The target is a universal stress protein from the bacterial family Frankiaceae. Its binding site consists mostly of loops and short stretches of helix, rich in polar and charged side chains.

Target sequence: MIVVFGGVQIDSRATNPPRFRERDVPVVERRTADALDALRPRLLVGAAASGADLVVLAAARSKGLPVRVVLPFDVPTFKQTSVEDRGPQWCLRYDQLISSLKPDELEILDEVRDAGVYHRTNTRLFERAARLRQTADEEIVALVLRPVVSHRASVTDDLVDKARHAGLRVVAVPTLG

The starting design is a helical minibinder of 73 residues: ETAEDRYVRELEGLSEPERRKVLARRAAEGSRSAAEDLSYLGDSEEERRSNHRLLELLSAGYTPEEAERILAQ

Modelled complex:
Amino acid sequence: MIVVFGGVQIDSRATNPPRFRERDVPVVERRTADALDALRPRLLVGAAASGADLVVLAAARSKGLPVRVVLPFDVPTFKQTSVEDRGPQWCLRYDQLISSLKPDELEILDEVRDAGVYHRTNTRLFERAARLRQTADEEIVALVLRPVVSHRASVTDDLVDKARHAGLRVVAVPTLG
Amino acid sequence: ETAEDRYVRELEGLSEPERRKVLARRAAEGSRSAAEDLSYLGDSEEERRSNHRLLELLSAGYTPEEAERILAQ
């Protein structure tokens, strides 16, 4: 089994209504660890944005599960677009994760910086997962960290939509509560 | 000033229309944070649908100004 993961970023001080509060990080970490114990993936594929992505990656690393981090831009640029504005603690999580990766655990897509890049990255995550299957029948599951009540058009909802259109199972971890 | 402080300050005290403009500009420049925040913006279902449509148009390659003209039709 390969897990393609995603989810919401951690809330900033400007986020309203909340989607993923800093105070809920410990419970979401526990829910994520439990989900990985239930799914037992041999490989996880995803990005490294603040919040959900880094929570999943940290859980995978602590369990000794292999990861493939796929970024649309180089490490400094991805940090600027997807991590830094959530604060120094998420920058530290990002830097620690990146420094822990072997060269074959990180892929840079060299994408164009525009509003659509994260939707295109979601497509590339599923393409990468399909290519990394050991057999044509190996299951790919989407693991998504988001609020129970979600709205359309988000990058996270795009990941879910793509998984469902491909006939893949979707497992959700609530970020609120 | 940190990147977090700057992000919060740019949005602080803005009305929803003003916040929408800032987030749309930053999303068009490739900010994941702004794209995600725009997708959840709005106090009503109507406002949220309008912001979702704006993000869809930006993702299709329209500028914020072009996207707003399309939505005004």
């Amino acid at each position: 089994m390969i897990v393609v993961f995603g989810g919401v970023q951690i809330d900033s001080r400007a986020t309203n209504p909340p989607r993923f509060r800093e105070r809920d990080v410990p419970v979401v970490e526990r829910r994520t660890a439990d989900a990985l114990d239930a799914l037992r993936p041999r490989l996880l594929v995803g990005a490294a944005a603040s919040g959900a992505d880094l929570v999943v990656l940290a859980a995978a690393r602590s369990k000794g599960l292999p990861v493939r981090v796929v970024l649309p831009f180089d490490v400094p640029t991805f940090k600027q677009t997807s991590v830094e504005d959530r604060g120094p603690q998420w920058c530290l999580r990002y830097d620690q994760l990146i420094s822990s990766l072997k060269p074959d655990e990180l892929e840079i897509l060299d994408e164009v910086r525009d509003a659509g890049v994260y939707h295109r990255t979601n497509t590339r995550l599923f393409e990468r997962a399909a290519r990394l299957r050991q057999t044509a029948d190996e299951e790919i599951v989407a693991l998504v960290l988001r609020p129970v009540v979600s709205h359309r058009a988000s990058v996270t909802d795009d990941l879910v939509d793509k998984a469902r259109h491909a006939g893949l199972r979707v497992v959700a971890v609530p970020t609120l509560g | 000033e940190t990147a977090e402080d700057r992000y919060v300050r740019e949005l602080e005290g803005l009305s929803e229309p003003e916040r929408r403009k800032v987030l749309a500009r930053r999303a068009a420049e490739g900010s994941r944070s702004a794209a995600e925040d725009l997708s959840y913006l709005g106090d009503s279902e109507e406002e949220r649908r309008s912001n979702h449509r704006l993000l869809e148009l930006l993702s299709a390659g329209y500028t914020p100004e072009e996207a707003e003209r399309i939505l005004a039709q």

All structures here are predicted, and each verdict on binding comes from a computed assessment of the interface, not an experiment.

Initially, the binder's first helix lies against target R13 and E84 through G87, and its second passes target R113 and A115. The third reaches target Q9, R19, T81 and Y118, while the fourth meets target R152 and A153. Each variant mutates the reference, meaning the best binder so far, and is compared with it.

## Variant 1: D37→F and S59→D

Together, D37→F and S59→D give a design predicted to bind far worse. Binder D37, on helix 3, originally forms salt bridges with target R19 and R86, which phenylalanine cannot do. Binder S59, on helix 4, only grazes target A115, G116 and H119. The variant cannot be placed reliably on the target, so its contacts are unknown, and neither mutation can be blamed alone.

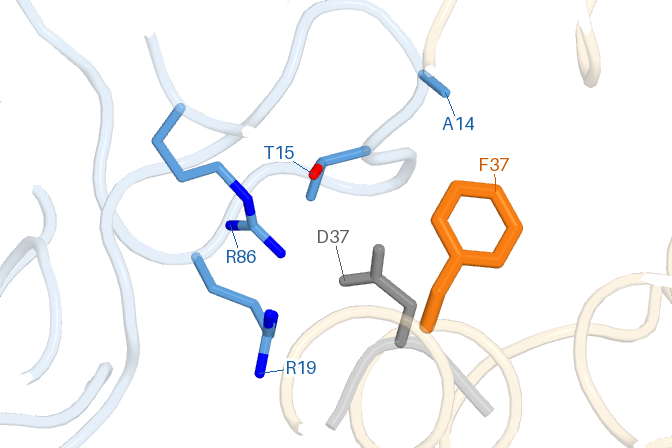
D37→F with target A14, T15, R19 and R86, showing the old side chain in gray, the new in orange and target residues in blue. Only one of the repeated predictions is pictured each time, with dashes for its possible hydrogen bonds; the discussion ignores those that don't recur across predictions.

## Variant 2: E29→K

E29→K, on helix 2, leaves predicted binding about the same and is not kept. Both residues hydrogen-bond to target R113 through their own backbone, which may explain why reversing the side chain's charge matters little.

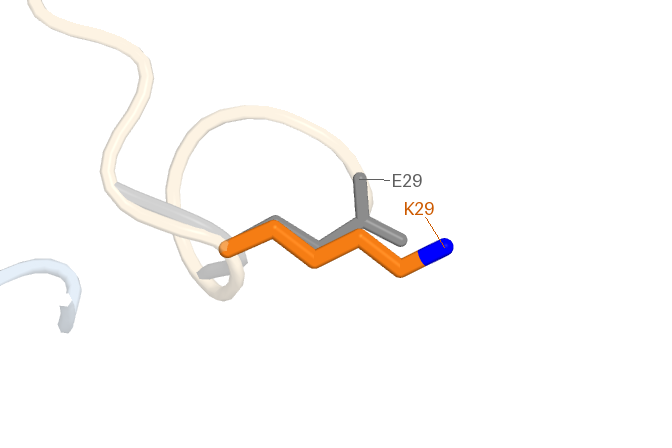
E29→K, with no target residue near enough to draw.

## Variant 3: D5→N and E29→R

With D5→N and E29→R, the design is predicted to bind better and becomes the reference. On helix 1, binder N5 replaces a salt bridge to target R13 with a hydrogen bond, while binder R29 keeps the backbone bond to target R113. Elsewhere, binder Y40 and L55 settle against target H151 and A153 respectively, and binder E4 stops packing against target R13. A small shift across the interface could explain the gain, but neither mutation's share is isolated.

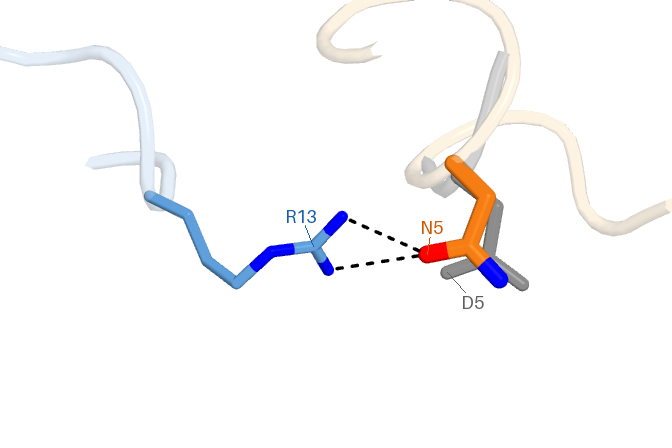
D5→N beside target R13.

## Variant 4: H52→F

H52→F improves predicted binding and is carried forward. On helix 4, the histidine rests against target H151 and A153, whereas phenylalanine contacts A153 alone. No new contact explains the gain, though a nonpolar ring may better suit the alanine's methyl group.

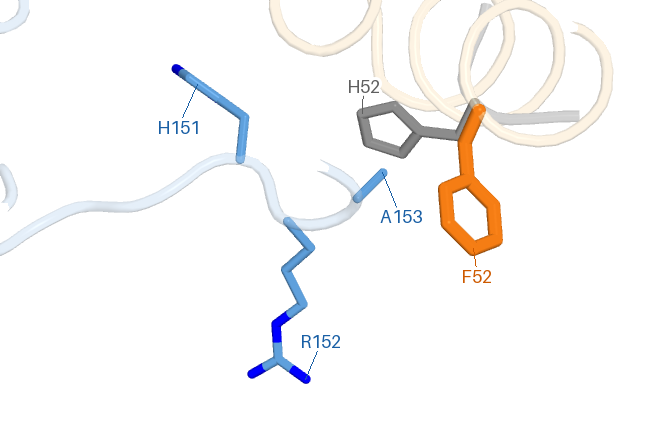
H52→F with target H151, R152 and A153.

## Variant 5: A28→H

The prediction is essentially unchanged by A28→H, so the reference stands. Either residue at this helix 2 position merely brushes target R113, D114 and A115, suggesting that the larger side chain finds nothing useful to grip.

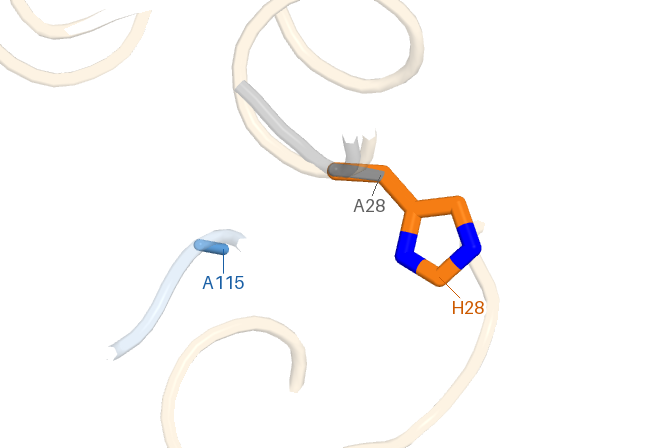
A28→H near target A115.

## Variant 6: L58→I

The L58→I variant is predicted to bind far worse. On helix 4, leucine skims target A115 and G116, while isoleucine packs against A115, and binder E4 gains a salt bridge to target R13. These contacts do not explain the loss. Isoleucine branches close to the backbone and may fit the binder's helix less well.

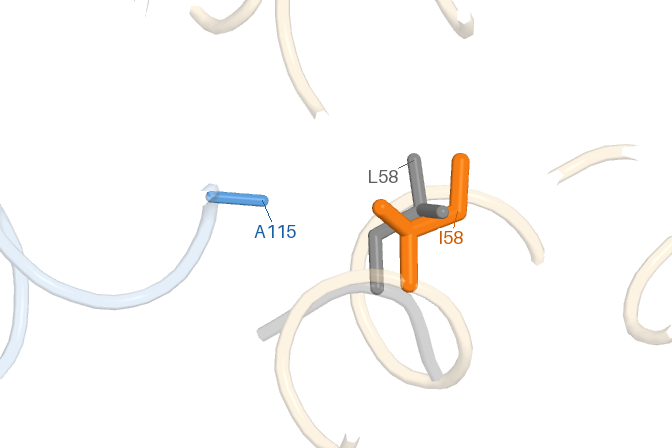
L58→I beside target A115.

## Variant 7: D37→E

Predicted binding is worse with D37→E. Aspartate bridges both target R19 and R86, but glutamate retains only R19. Other contacts rearrange too, with binder E4 gaining a salt bridge to target R13 and binder E12 losing one. Since the charge is unchanged, the shorter side chain probably positions it better between the two arginines.

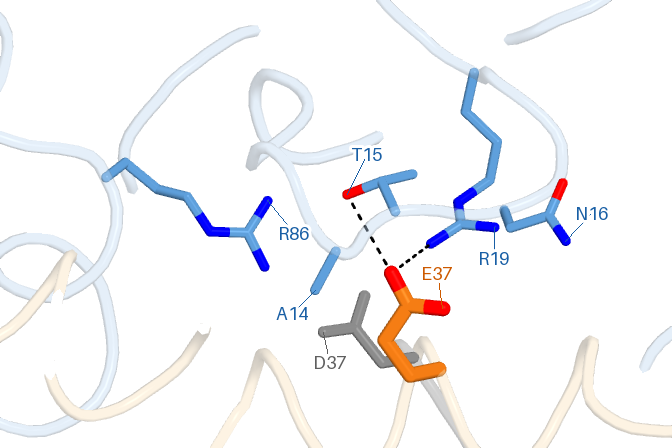
D37→E with target A14, T15, N16, R19 and R86.

## Variant 8: E4→I

E4→I makes predicted binding much worse. Like glutamate, isoleucine lies against target D85, R86 and G87, but binder N5 loses its hydrogen bond to target R13 and binder V8 loses contact with target A14. An acidic side chain may hold helix 1 better in this arginine-bearing region.

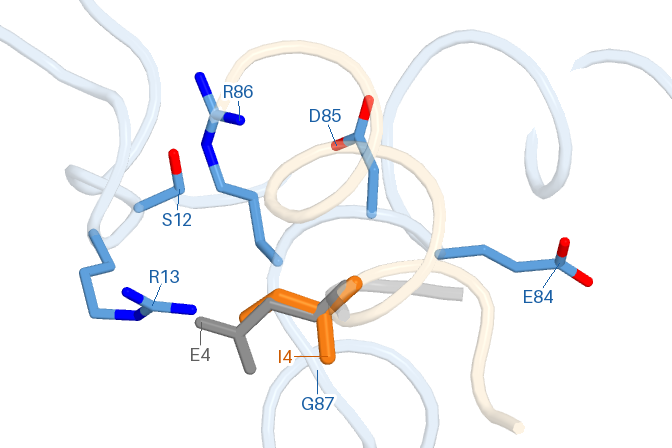
E4→I with target S12, R13 and E84 through G87.

## Variant 9: L55→A

L55→A yields a design predicted to bind better, making it the new reference. This helix 4 position has only glancing contact, with target A153 before and S154 after. The gains appear on helix 3, where binder R32 adds packing and a hydrogen bond with target Q9, and binder S33 adds a hydrogen bond to the backbone of target T81. Removing bulk may let that helix seat more closely.

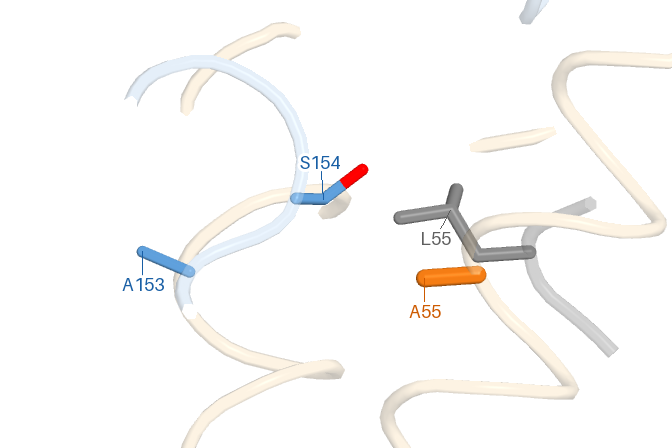
L55→A near target A153 and S154.

## Variant 10: A27→E

A27→E is predicted to bind about as well as the reference and is not adopted. On helix 2, alanine lightly touches target A115, and glutamate also grazes target S154. The added charge apparently finds no partner.

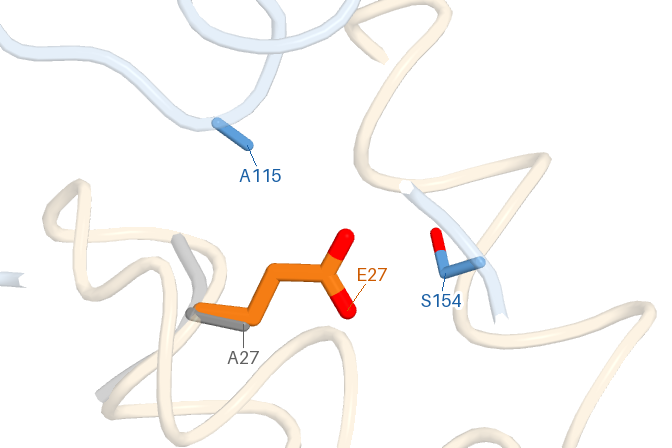
A27→E with target A115 and S154.

## Variant 11: E4→Y

With E4→Y, modelled binding is far worse. Tyrosine preserves the packing against target D85, R86 and G87, reaches target S12 and hydrogen-bonds to the backbone of target R13. However, the binder R32 and S33 contacts gained in variant 9 disappear. Accommodating the ring may disturb helix 3, and, as with isoleucine, the negative charge is gone.

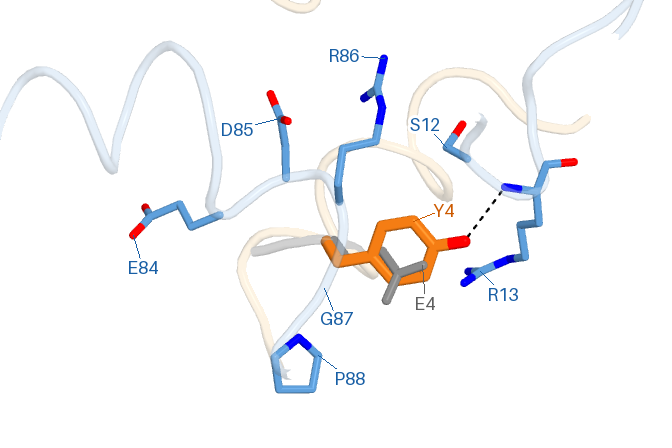
E4→Y with target S12, R13 and E84 through P88.

## Variant 12: R32→E

R32→E is predicted to bind worse. From helix 3, arginine packs against target Q9, A49, S82, Y118 and V155, and hydrogen-bonds to target Q9 and the G7 backbone. Glutamate keeps the backbone bond with target T81 and the packing against S82 and Y118, and adds a hydrogen bond to S82, but loses the rest. Binder E36 and E56 also lose hydrogen bonds to target T156 and H119 respectively. This pocket seems to favor arginine's reach and hydrogen-bond donors.

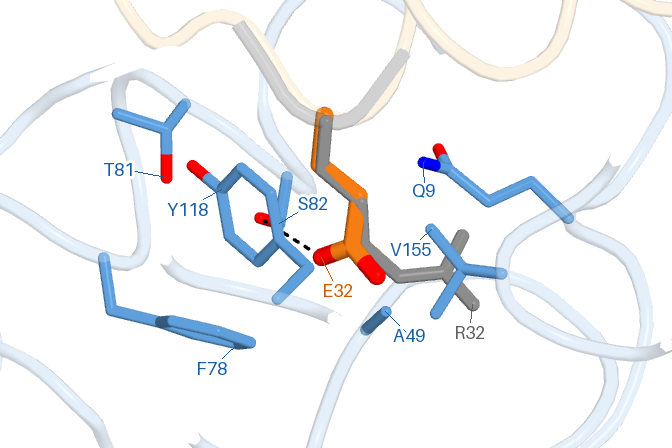
R32→E among target Q9, A49, F78, T81, S82, Y118 and V155.

## Variant 13: R32→P

The prediction for R32→P is far worse than for the reference. Proline rests against target T81, S82 and Y118 but makes none of arginine's hydrogen bonds. Neighboring binder S33 also loses its bonds to target T81, though it gains one to target R86. Proline lacks a backbone NH, so it probably disrupts the backbone pairing as well as removing the long side chain.

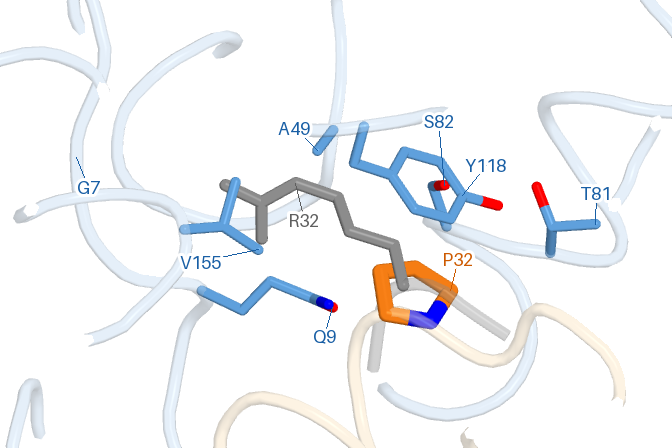
R32→P with target G7, Q9, A49, T81, S82, Y118 and V155.

## Variant 14: A27→P

A27→P sharply worsens predicted binding. A faint contact with target A115 becomes a hydrogen bond between backbones, but binder R32 loses its hydrogen bond to target Q9, and binder S33 loses both bonds to target T81. Since glutamate is tolerated here, proline's rigidity may be distorting helix 2 and displacing helix 3.

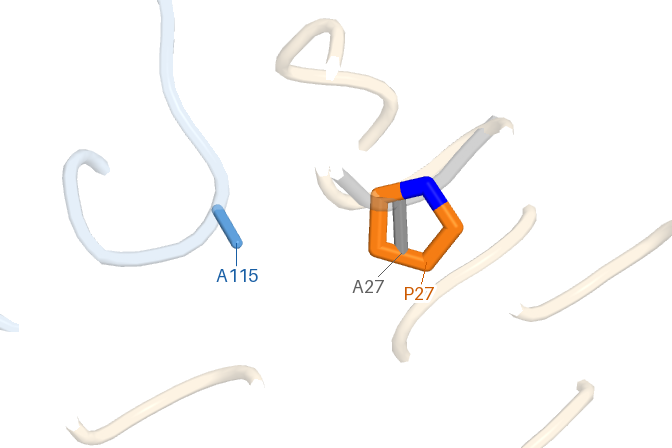
A27→P beside target A115.

## Variant 15: R32→G

The design carrying R32→G is expected to bind worse. Glycine keeps the backbone bond with target T81 and makes another to target Y118, but all of arginine's side-chain contacts vanish. Retaining the T81 pairing may be why glycine and glutamate cost less than proline.

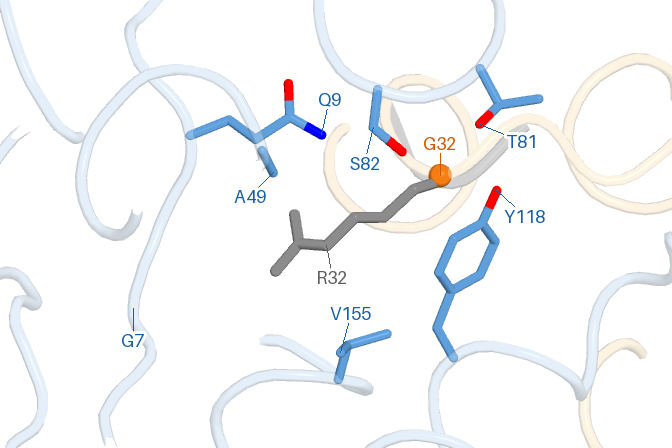
R32→G among target G7, Q9, A49, T81, S82, Y118 and V155.

## The final design

The best design is variant 9, which carries D5→N, E29→R, H52→F and L55→A and is predicted to bind far better than the starting design.

Final sequence: ETAENRYVRELEGLSEPERRKVLARRAARGSRSAAEDLSYLGDSEEERRSNFRLAELLSAGYTPEEAERILAQ

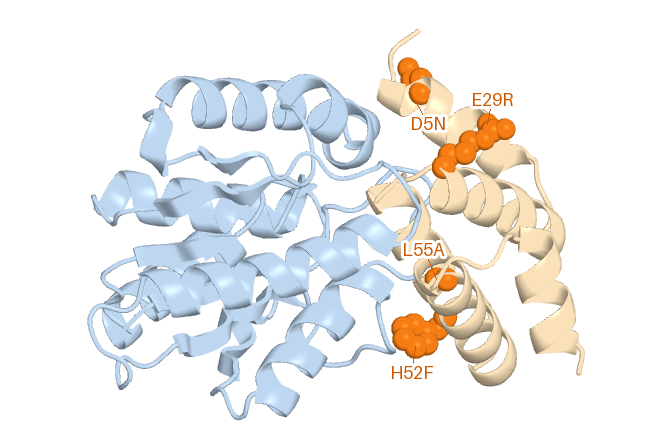
The final complex, with the target in pale blue, the binder in pale orange and side chains that differ from the start as orange spheres.

## What this target wants

The predictions favor a binder anchored by helix 3. Binder R32 supplies a long, hydrogen-bonding side chain for the pocket around target Q9 and Y118, and joins binder S33 in pairing with the backbone of target T81. Binder position 37 favors a short acid between target R19 and R86. On helix 1, glutamate at position 4 fares much better than isoleucine or tyrosine.

On helix 4, the models prefer a nonpolar ring at position 52, against target A153, and a small residue at 55. Binder N5 and R29 are supported only as a pair, while positions 27 to 29 tolerate some polar substitutions.

The changes to avoid are proline at binder position 27 or 32, isoleucine at 58, a longer acid at 37, and loss of E4 or R32. A new local contact is a poor trade in these predictions when it costs helix 3 its hydrogen bonds to the target.